The target is an HD domain-containing protein from Methanobacteriaceae.

Target sequence: MSEVDKLIKNIYNKLECSKYIIDHSTTVYERTKDITPHYDNIDLDLIKAGAMLHDVGRTVTNDIKHAYLGADLLRQLNVDEKICKITERHIGAGISAKEAQKLRLPPRNYIPQTLEEKIVAHADNLVHGTEPVDLDFVINKWTKKGMATESIDRLIKLHNELIK

Starting binder sequence: MLELTEEQKAILAEARKEPSLGFSNFSDEEMERRYAAYLKVKGAEGEPDSEAAYMDFLRFLVGDDPLDDAYEEALKQ

Folding the sequences together gives this model.
């Protein structure tokens, strides 16, 4: 068992992550494989750890606070900060500082910065529950839920950046 | 730059007049309908309305939630 697999298993046990969290996160990791072949110089272990651990905050809450709360749980467990930032920055195509303020989130950066952060966040966008979905499905889902044209534009831009 | 001046407060107030979260394009009536659907799927219809509860709803709208399919179904009613 690889060092990354040992880390993931240890964290899931310590945080008592549900089968649903694990199954969803596994689907997100598998979804990253539709993106990663386009890139030569990416940290595949970081992407695996980030994808498998991105939703651990759902052990505390299901709303968007799970991103920063999950990141803080991982920090308390001395997980590599690169993984913590993937977790912190994984909601949608990022949450702007203006949006974060209005949603009363802590004043942190919630926008994916690195390629690995962007790949995990977007792979998560292209998963519905435990099933992979395409961009058209996600646009429809976000539109029906009431997300802004600006948020959908960010999703499309992120998709075009990552998927040729 | 480090402290919020009156000028910086005015800038933030002006930014808040812009559509801020993707639900600014909905009428107040449609937002109320959506909030009611959210409360129904959360099992919170009888709870006192509060600013905190509405903020939870706004956070629910911005991300993925296990209640999303039930919420979408409730909106059809």
């Amino acid at each position: 068992m690889s060092e990354v697999d040992k880390l993931i298993k240890n964290i899931y046990n310590k945080l008592e992550c549900s089968k649903y969290i694990i199954d969803h996160s596994t689907t997100v990791y598998e979804r990253t494989k539709d993106i990663t072949p386009h890139y030569d110089n990416i940290d595949l272990d970081l992407i695996k750890a980030g994808a498998m651990l991105h939703d651990v905050g759902r052990t505390v809450t299901n709303d968007i606070k799970h991103a920063y709360l999950g990141a803080d749980l991982l920090r308390q467990l001395n997980v590599d900060e690169k993984i913590c930032k993937i977790t912190e920055r994984h909601i949608g195509a990022g949450i702007s500082a203006k949006e974060a303020q209005k949603l009363r989130l802590p004043p942190r950066n919630y926008i994916p910065q690195t390629l690995e952060e962007k790949i995990v966040a977007h792979a998560d966008n292209l998963v519905h529950g435990t099933e992979p979905v395409d961009l058209d499905f996600v646009i429809n889902k976000w539109t029906k839920k009431g997300m802004a044209t600006e948020s959908i534009d960010r999703l499309i831009k992120l998709h075009n950046e990552l998927i040729k | 730059m480090l402290e919020l001046t009156e000028e910086q407060k005015a800038i933030l107030a002006e930014a808040r007049k812009e559509p801020s979260l993707g639900f600014s394009n909905f009428s107040d009536e449609e937002m109320e309908r959506r909030y009611a659907a959210y409360l129904k799927v959360k099992g919170a219809e009888g709870e006192p309305d509060s600013e905190a509860a509405y903020m939870d709803f706004l956070r629910f709208l911005v991300g993925d939630d296990p209640l999303d399919d039930a919420y979408e179904e409730a909106l059809k009613q």

All structures and binding outcomes here are computed predictions, not laboratory measurements.

## Step 1

Q: In the binder's third helix, D56 lies near the like-charged target D63, while F60 rests against target K145 and hydrogen-bonds to it through the backbone. Would D56Y+F60D be predicted to bind better or worse than the starting design?

A: Far worse, so the start remains the working design. The variant has no reliable placement on the target. Aspartate might seem to suit a lysine, but losing the ring's packing may outweigh any attraction.

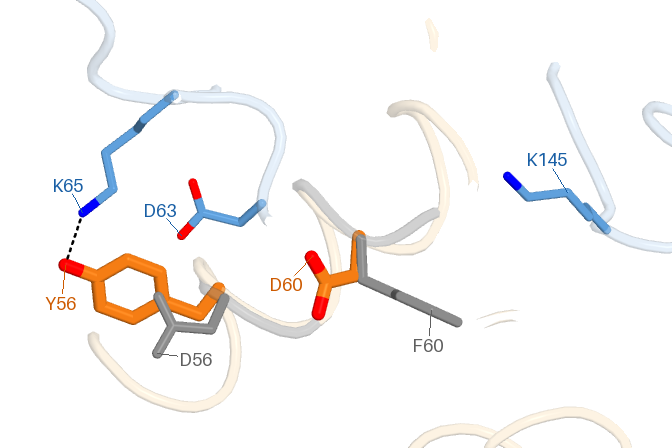
D56Y+F60D near target D63, K65 and K145, with old side chains gray, new ones orange and target residues blue. Each close-up shows one of several predicted models, with close polar atoms joined by dashes; a bond that most other predictions lack is treated as absent in the text.

## Step 2

Q: Binder loop residue S20 hydrogen-bonds to target K102, and M55, in the third helix, lies against target L103 and R104. Is S20A+M55I predicted to disrupt association?

A: No, predicted association is strongly promoted, and this becomes the working design. A20 has no lasting contact, I55 keeps methionine's partners, and binder R59 gains a salt bridge to target D63. The stiffer, branched isoleucine may fit this patch better, though either replacement could be responsible.

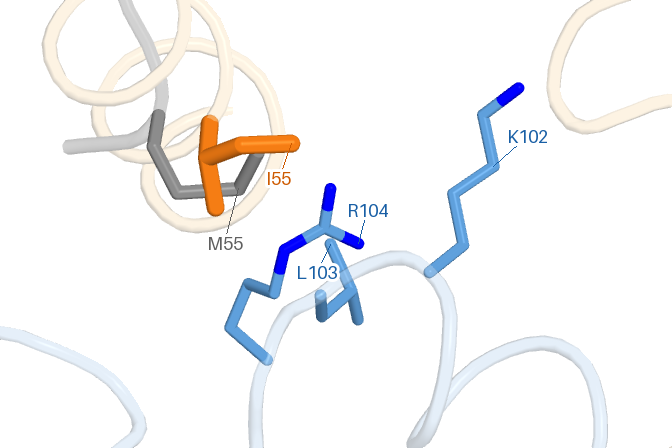
M55I beside target K102, L103 and R104.

## Step 3

Q: Binder I55 sits against target L103 and R104, while Y71, in the fourth helix, grazes target K145. Could I55M+Y71F cost the binder some of its modelled grip?

A: Yes, the modelled grip loosens greatly, and the pair is dropped. M55 meets the same partners and F71 leans on K145, but binder R59 loses its bridge to target D63 and its packing against L103. This fits a preference for isoleucine at 55, although the lost tyrosine hydroxyl may also matter.

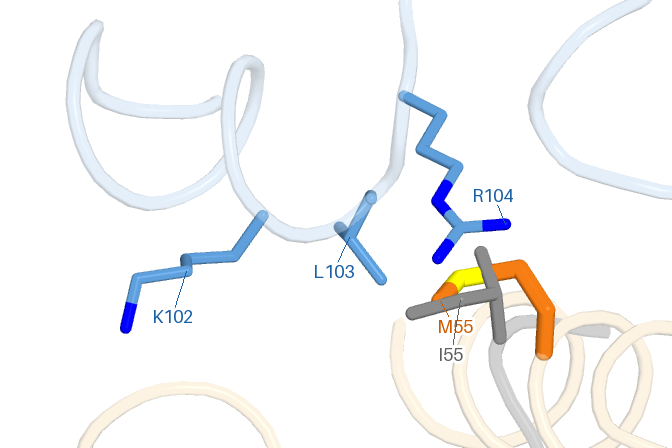
I55M beside target K102, L103 and R104.

## Step 4

Q: Binder L61, in the third helix, brushes target K145 and M147; K76, in the fourth, has no regular partner. Is L61M+K76E expected to hold on as well as the working design?

A: No, it is expected to hold far less well and is not kept. M61 reaches target G146, E76 stays unengaged, and binder R59 loses its bridge to target D63. The charge reversal might unsettle an already acidic helix, but the contacts offer no clear explanation.

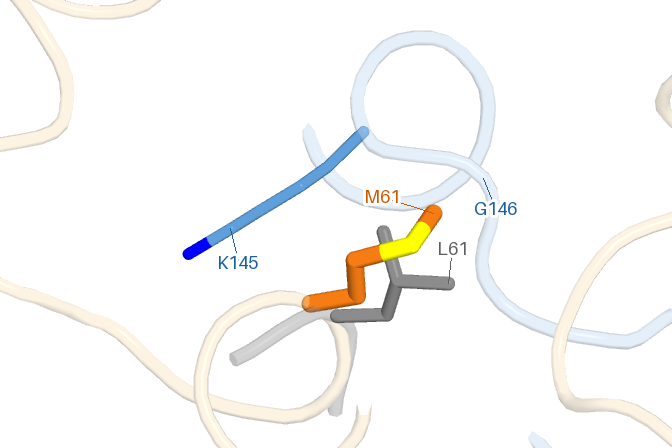
L61M with target K145 and G146.

## Step 5

Q: Binder loop residue F26 covers target G146, and D68, in the fourth helix, forms a salt bridge with target K145. Would F26N+D68Y bind better or worse in the prediction?

A: Far worse in the prediction, with no dependable bound arrangement, so the working design stands. A small polar amide probably cannot cover glycine as a ring does, and tyrosine lacks the charge to pair with lysine.

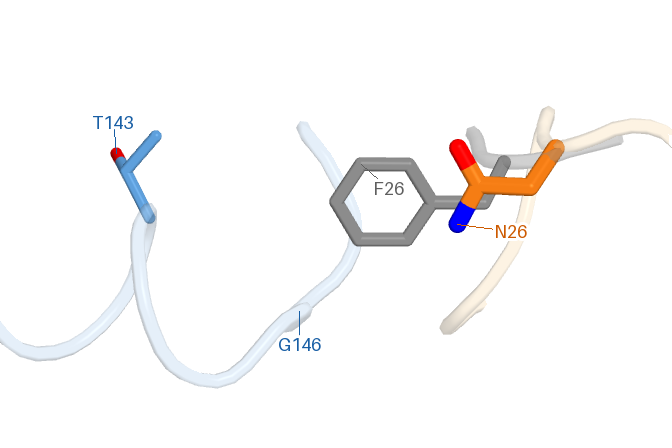
F26N near target T143 and G146, with the variant laid onto the earlier design's pose.

## Step 6

Q: Binder A15, in the first helix, touches target A97, and R34, in the second, hydrogen-bonds to the backbone of target K144. Does A15F+R34L disrupt the computed association?

A: Yes, computed association is severely disrupted, and neither replacement is kept. The binder shifts, with F15 against target K102 and L103 and L34 disengaged. Binder F60 and D68 lose their hydrogen bond and salt bridge, respectively, to target K145. The bulky new ring may lever the binder away from that lysine.

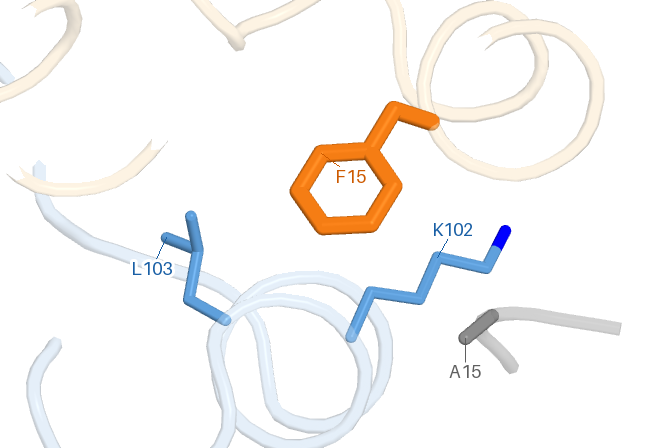
A15F near target K102 and L103, with the old binder laid onto the new pose.

## Step 7

Q: In the binder's third helix, S50 has no persistent target contact and L61 skims target K145 and M147. Could S50P+L61M weaken the predicted grip?

A: No, the predicted grip tightens, giving a new working design. P50 remains unengaged and M61 still only skims, but binder A20 now meets target E99, and binder L21 meets target K102. Proline may steady the start of the helix, though the contacts do not settle the cause. L61M also appears in step 4, so its companion seems to matter. The bridge from binder R59 to target D63 disappears, suggesting it is dispensable.

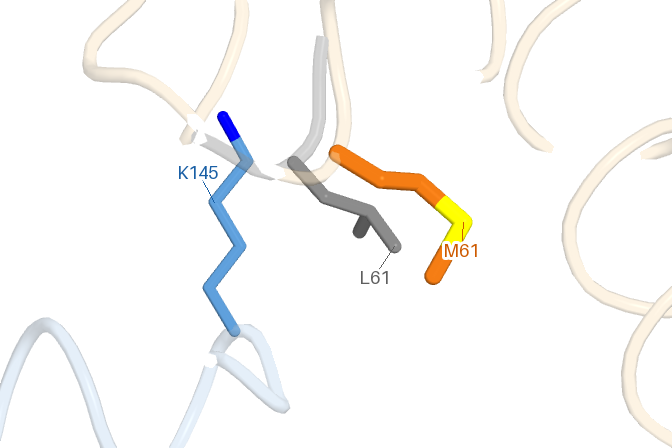
L61M beside target K145.

## Step 8

Q: Binder M61 lightly touches target K145 and M147, and loop residue P66 rests on target N62. Does M61F+P66Y still hold on as well in the model?

A: No, its modelled hold is much poorer, and it is set aside. F61 stays marginal, while Y66 lies against target Y20. Binder E14 loses a salt bridge to target K102. Exchanging rigid proline for a large ring may reshape the loop and disturb distant contacts.

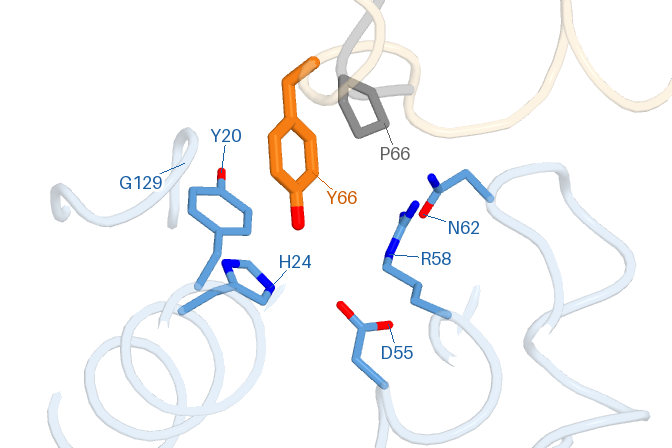
P66Y among target Y20, H24, D55, R58, N62 and G129.

## Step 9

Q: Binder A15 just reaches target K102, while loop residue L21 nestles against target E99, K102 and L103. Would A15S+L21D be predicted to bind better or worse than the working design?

A: Worse, so it is not carried forward. S15 makes a backbone hydrogen bond to K102, but D21 finds no stable partner. Aspartate probably suits this spot poorly, lacking leucine's nonpolar surface and bringing negative charge toward E99.

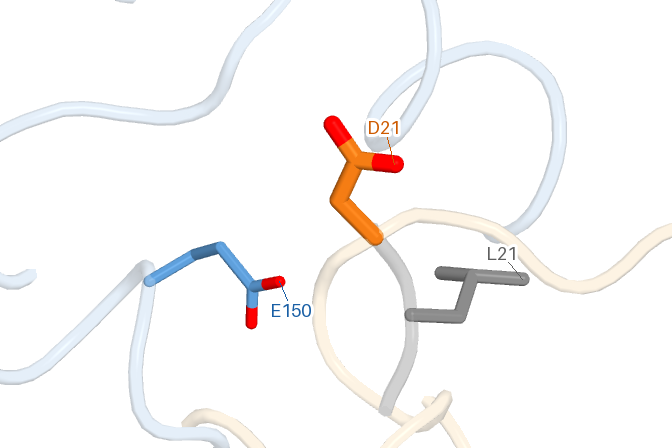
L21D with target E150, the old binder laid onto the new pose.

## Step 10

Q: Binder I55 contacts target L103 and R104, and E72, in the fourth helix, grazes target K144. Is I55L+E72Q expected to disrupt association?

A: Yes, expected association falls sharply, and the working design stays. L55 keeps the same neighbours and Q72 hydrogen-bonds to the K144 backbone, but binder E14 loses its bridge to target K102. Together with step 3, this hints that shape matters at 55 beyond being nonpolar.

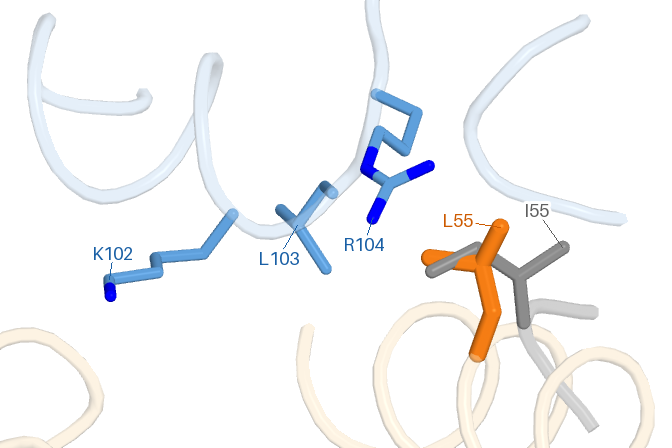
I55L beside target K102, L103 and R104.

## Step 11

Q: Binder A20 lies against target E99 and E150, and F60 against target K145. Could A20Y+F60N cost the binder some of its computed grip?

A: Yes, the computed grip loosens drastically, no trustworthy placement emerges, and the pair is discarded. Tyrosine may crowd the space alanine fills, while asparagine, like aspartate earlier, offers little surface for the lysine's hydrocarbon chain.

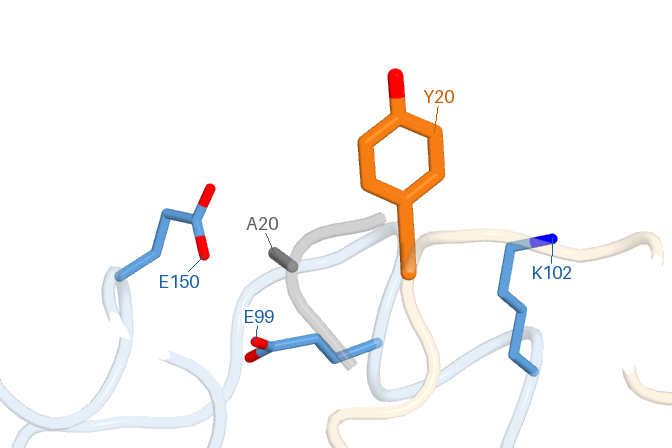
A20Y near target E99, K102 and E150.

## Step 12

Q: Binder L21 touches target E99, K102 and L103, and F26 covers target G146. Is L21Y+F26L predicted to hold on as well as before?

A: No, its predicted hold is far weaker, so both replacements are dropped. Y21 retains only E99, and L26 scarcely reaches G146. Ring and aliphatic side chains appear not to be interchangeable in this loop, as each site loses packing.

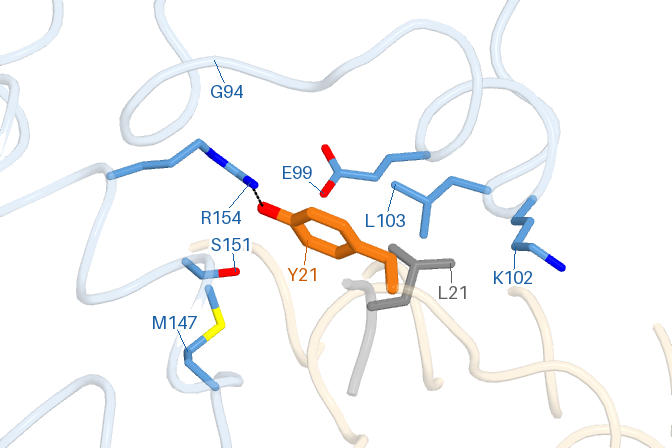
L21Y among target G94, E99, K102, L103, M147, S151 and R154.

## Step 13

Q: Binder E14, in the first helix, forms a salt bridge with target K102, and L58, in the third, brushes target L103. Would E14Q+L58M bind better or worse in the model?

A: Far worse in the model, and it is not adopted. Q14 loses hold of the target, and M58 only grazes K102 and L103. Binder E18 pairs with K102 instead but leaves target K98 and E99. Neutralizing E14 may draw the binder into a poorer arrangement.

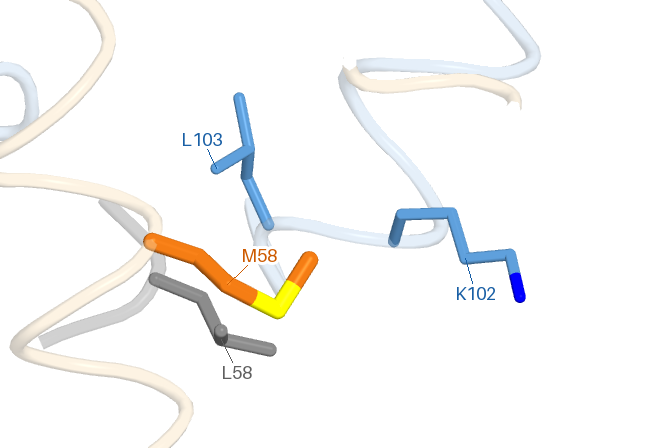
L58M near target K102 and L103.

## Step 14

Q: Binder L21 meets target E99, K102 and L103. In the third helix, binder R59 runs along target D63, I64 and K65 and hydrogen-bonds to the backbone of L103 and R104. Does L21I+R59P disrupt predicted association?

A: Yes, predicted association is badly disrupted, leaving no credible bound structure, and the working design is unchanged. Proline removes arginine's side-chain hydrogen bonds and probably distorts the helix; the share due to I21 is unknown.

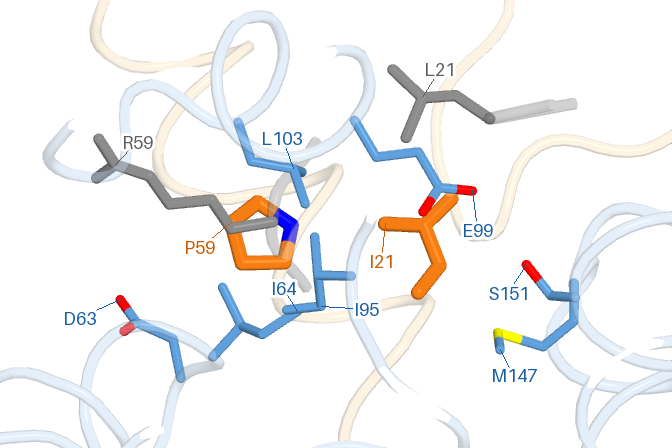
L21I+R59P with target D63, I64, I95, E99, L103, M147 and S151.

## Step 15

Q: Binder E14 pairs with target K102, and F60 both leans on and backbone-bonds to target K145. Could E14Q+F60A loosen the expected grip?

A: Yes, the expected grip slackens greatly, and the variant is left behind. Neither Q14 nor A60 keeps a consistent contact. Removing a charge at one lysine and a ring at the other plausibly weakens both sides of the modelled interface.

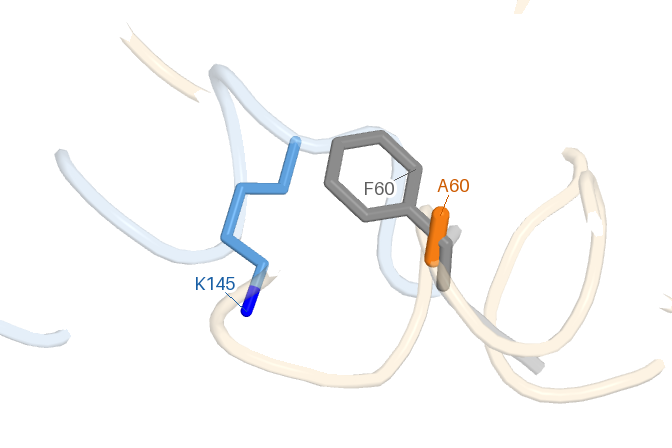
F60A beside target K145.

## Step 16

Q: Binder R59 lies along target D63, I64 and K65 and bonds to the backbone of target L103 and R104; binder P66 touches target N62. Is R59F+P66S computed to hold on just as well?

A: No, its computed hold is much weaker, and it is not retained. F59 lies against target D63, I64, K65, L103 and L105, while S66 only brushes target R58 and N62. Broad packing may not make up for arginine's hydrogen bonds, and serine may slacken the loop.

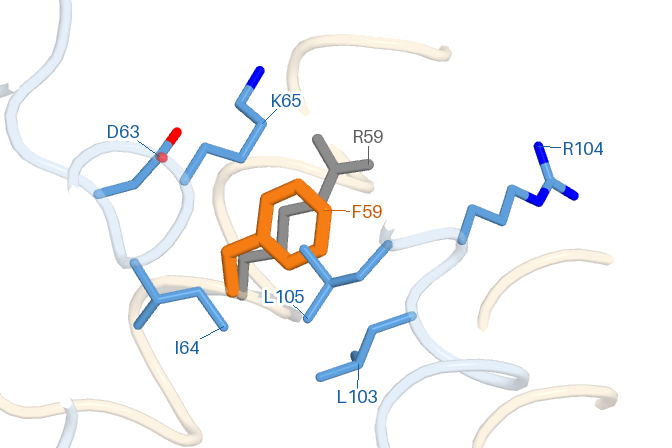
R59F among target D63, I64, K65, L103, R104 and L105.

## Step 17

Q: Binder D56 sits near target D63 and now forms a salt bridge with target K65, while binder L58 skims target L103. Would D56Y+L58I be predicted to bind better or worse?

A: Far worse, with no reliable docked position, so the working design stands. D56Y also features in step 1, suggesting that aspartate is useful despite its acidic neighbour or that tyrosine is too bulky, though neither step isolates it.

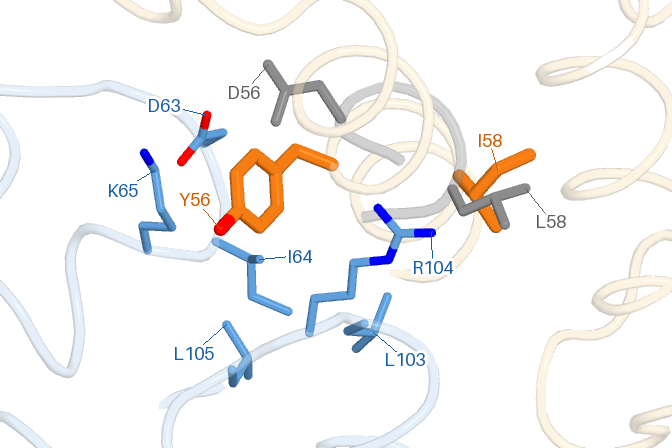
D56Y+L58I near target D63, I64, K65, L103, R104 and L105.

## What this target wants

The best design comes from step 7. It carries S20A+S50P+M55I+L61M and is predicted to bind far better than the start, with a confidently modelled interface.

Final binder sequence: MLELTEEQKAILAEARKEPALGFSNFSDEEMERRYAAYLKVKGAEGEPDPEAAYIDFLRFMVGDDPLDDAYEEALKQ

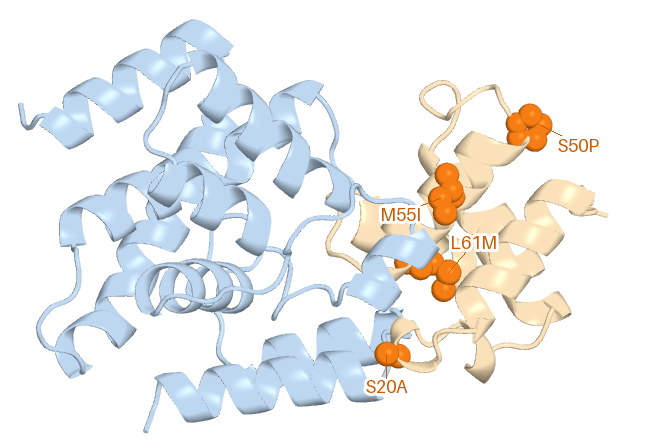
The whole final complex, with the target pale blue, the binder pale orange and side chains that differ from the start as orange spheres.

Because replacements come in pairs, preferences at single positions are inferences. The predictions favor a binder centred on its third helix: isoleucine at 55 against target L103 and R104, arginine at 59 bonding to their backbone, aspartate at 56 pairing with target K65, and phenylalanine at 60 against target K145.

Around that core, they favor acidic side chains at binder 14 and 68 for target K102 and K145, a small alanine at 20, leucine at 21 against target E99, K102 and L103, and a ring at 26 over target G146. Binder prolines at 50 and 66 may help by holding the shape.

The predictions disfavor small or polar residues at binder 60, proline or phenylalanine at 59, large rings at 15, 20, 21, 56 or 66, and removing the acids that pair with target lysines. Even conservative exchanges, such as leucine for isoleucine at 55, can accompany large losses in predicted binding.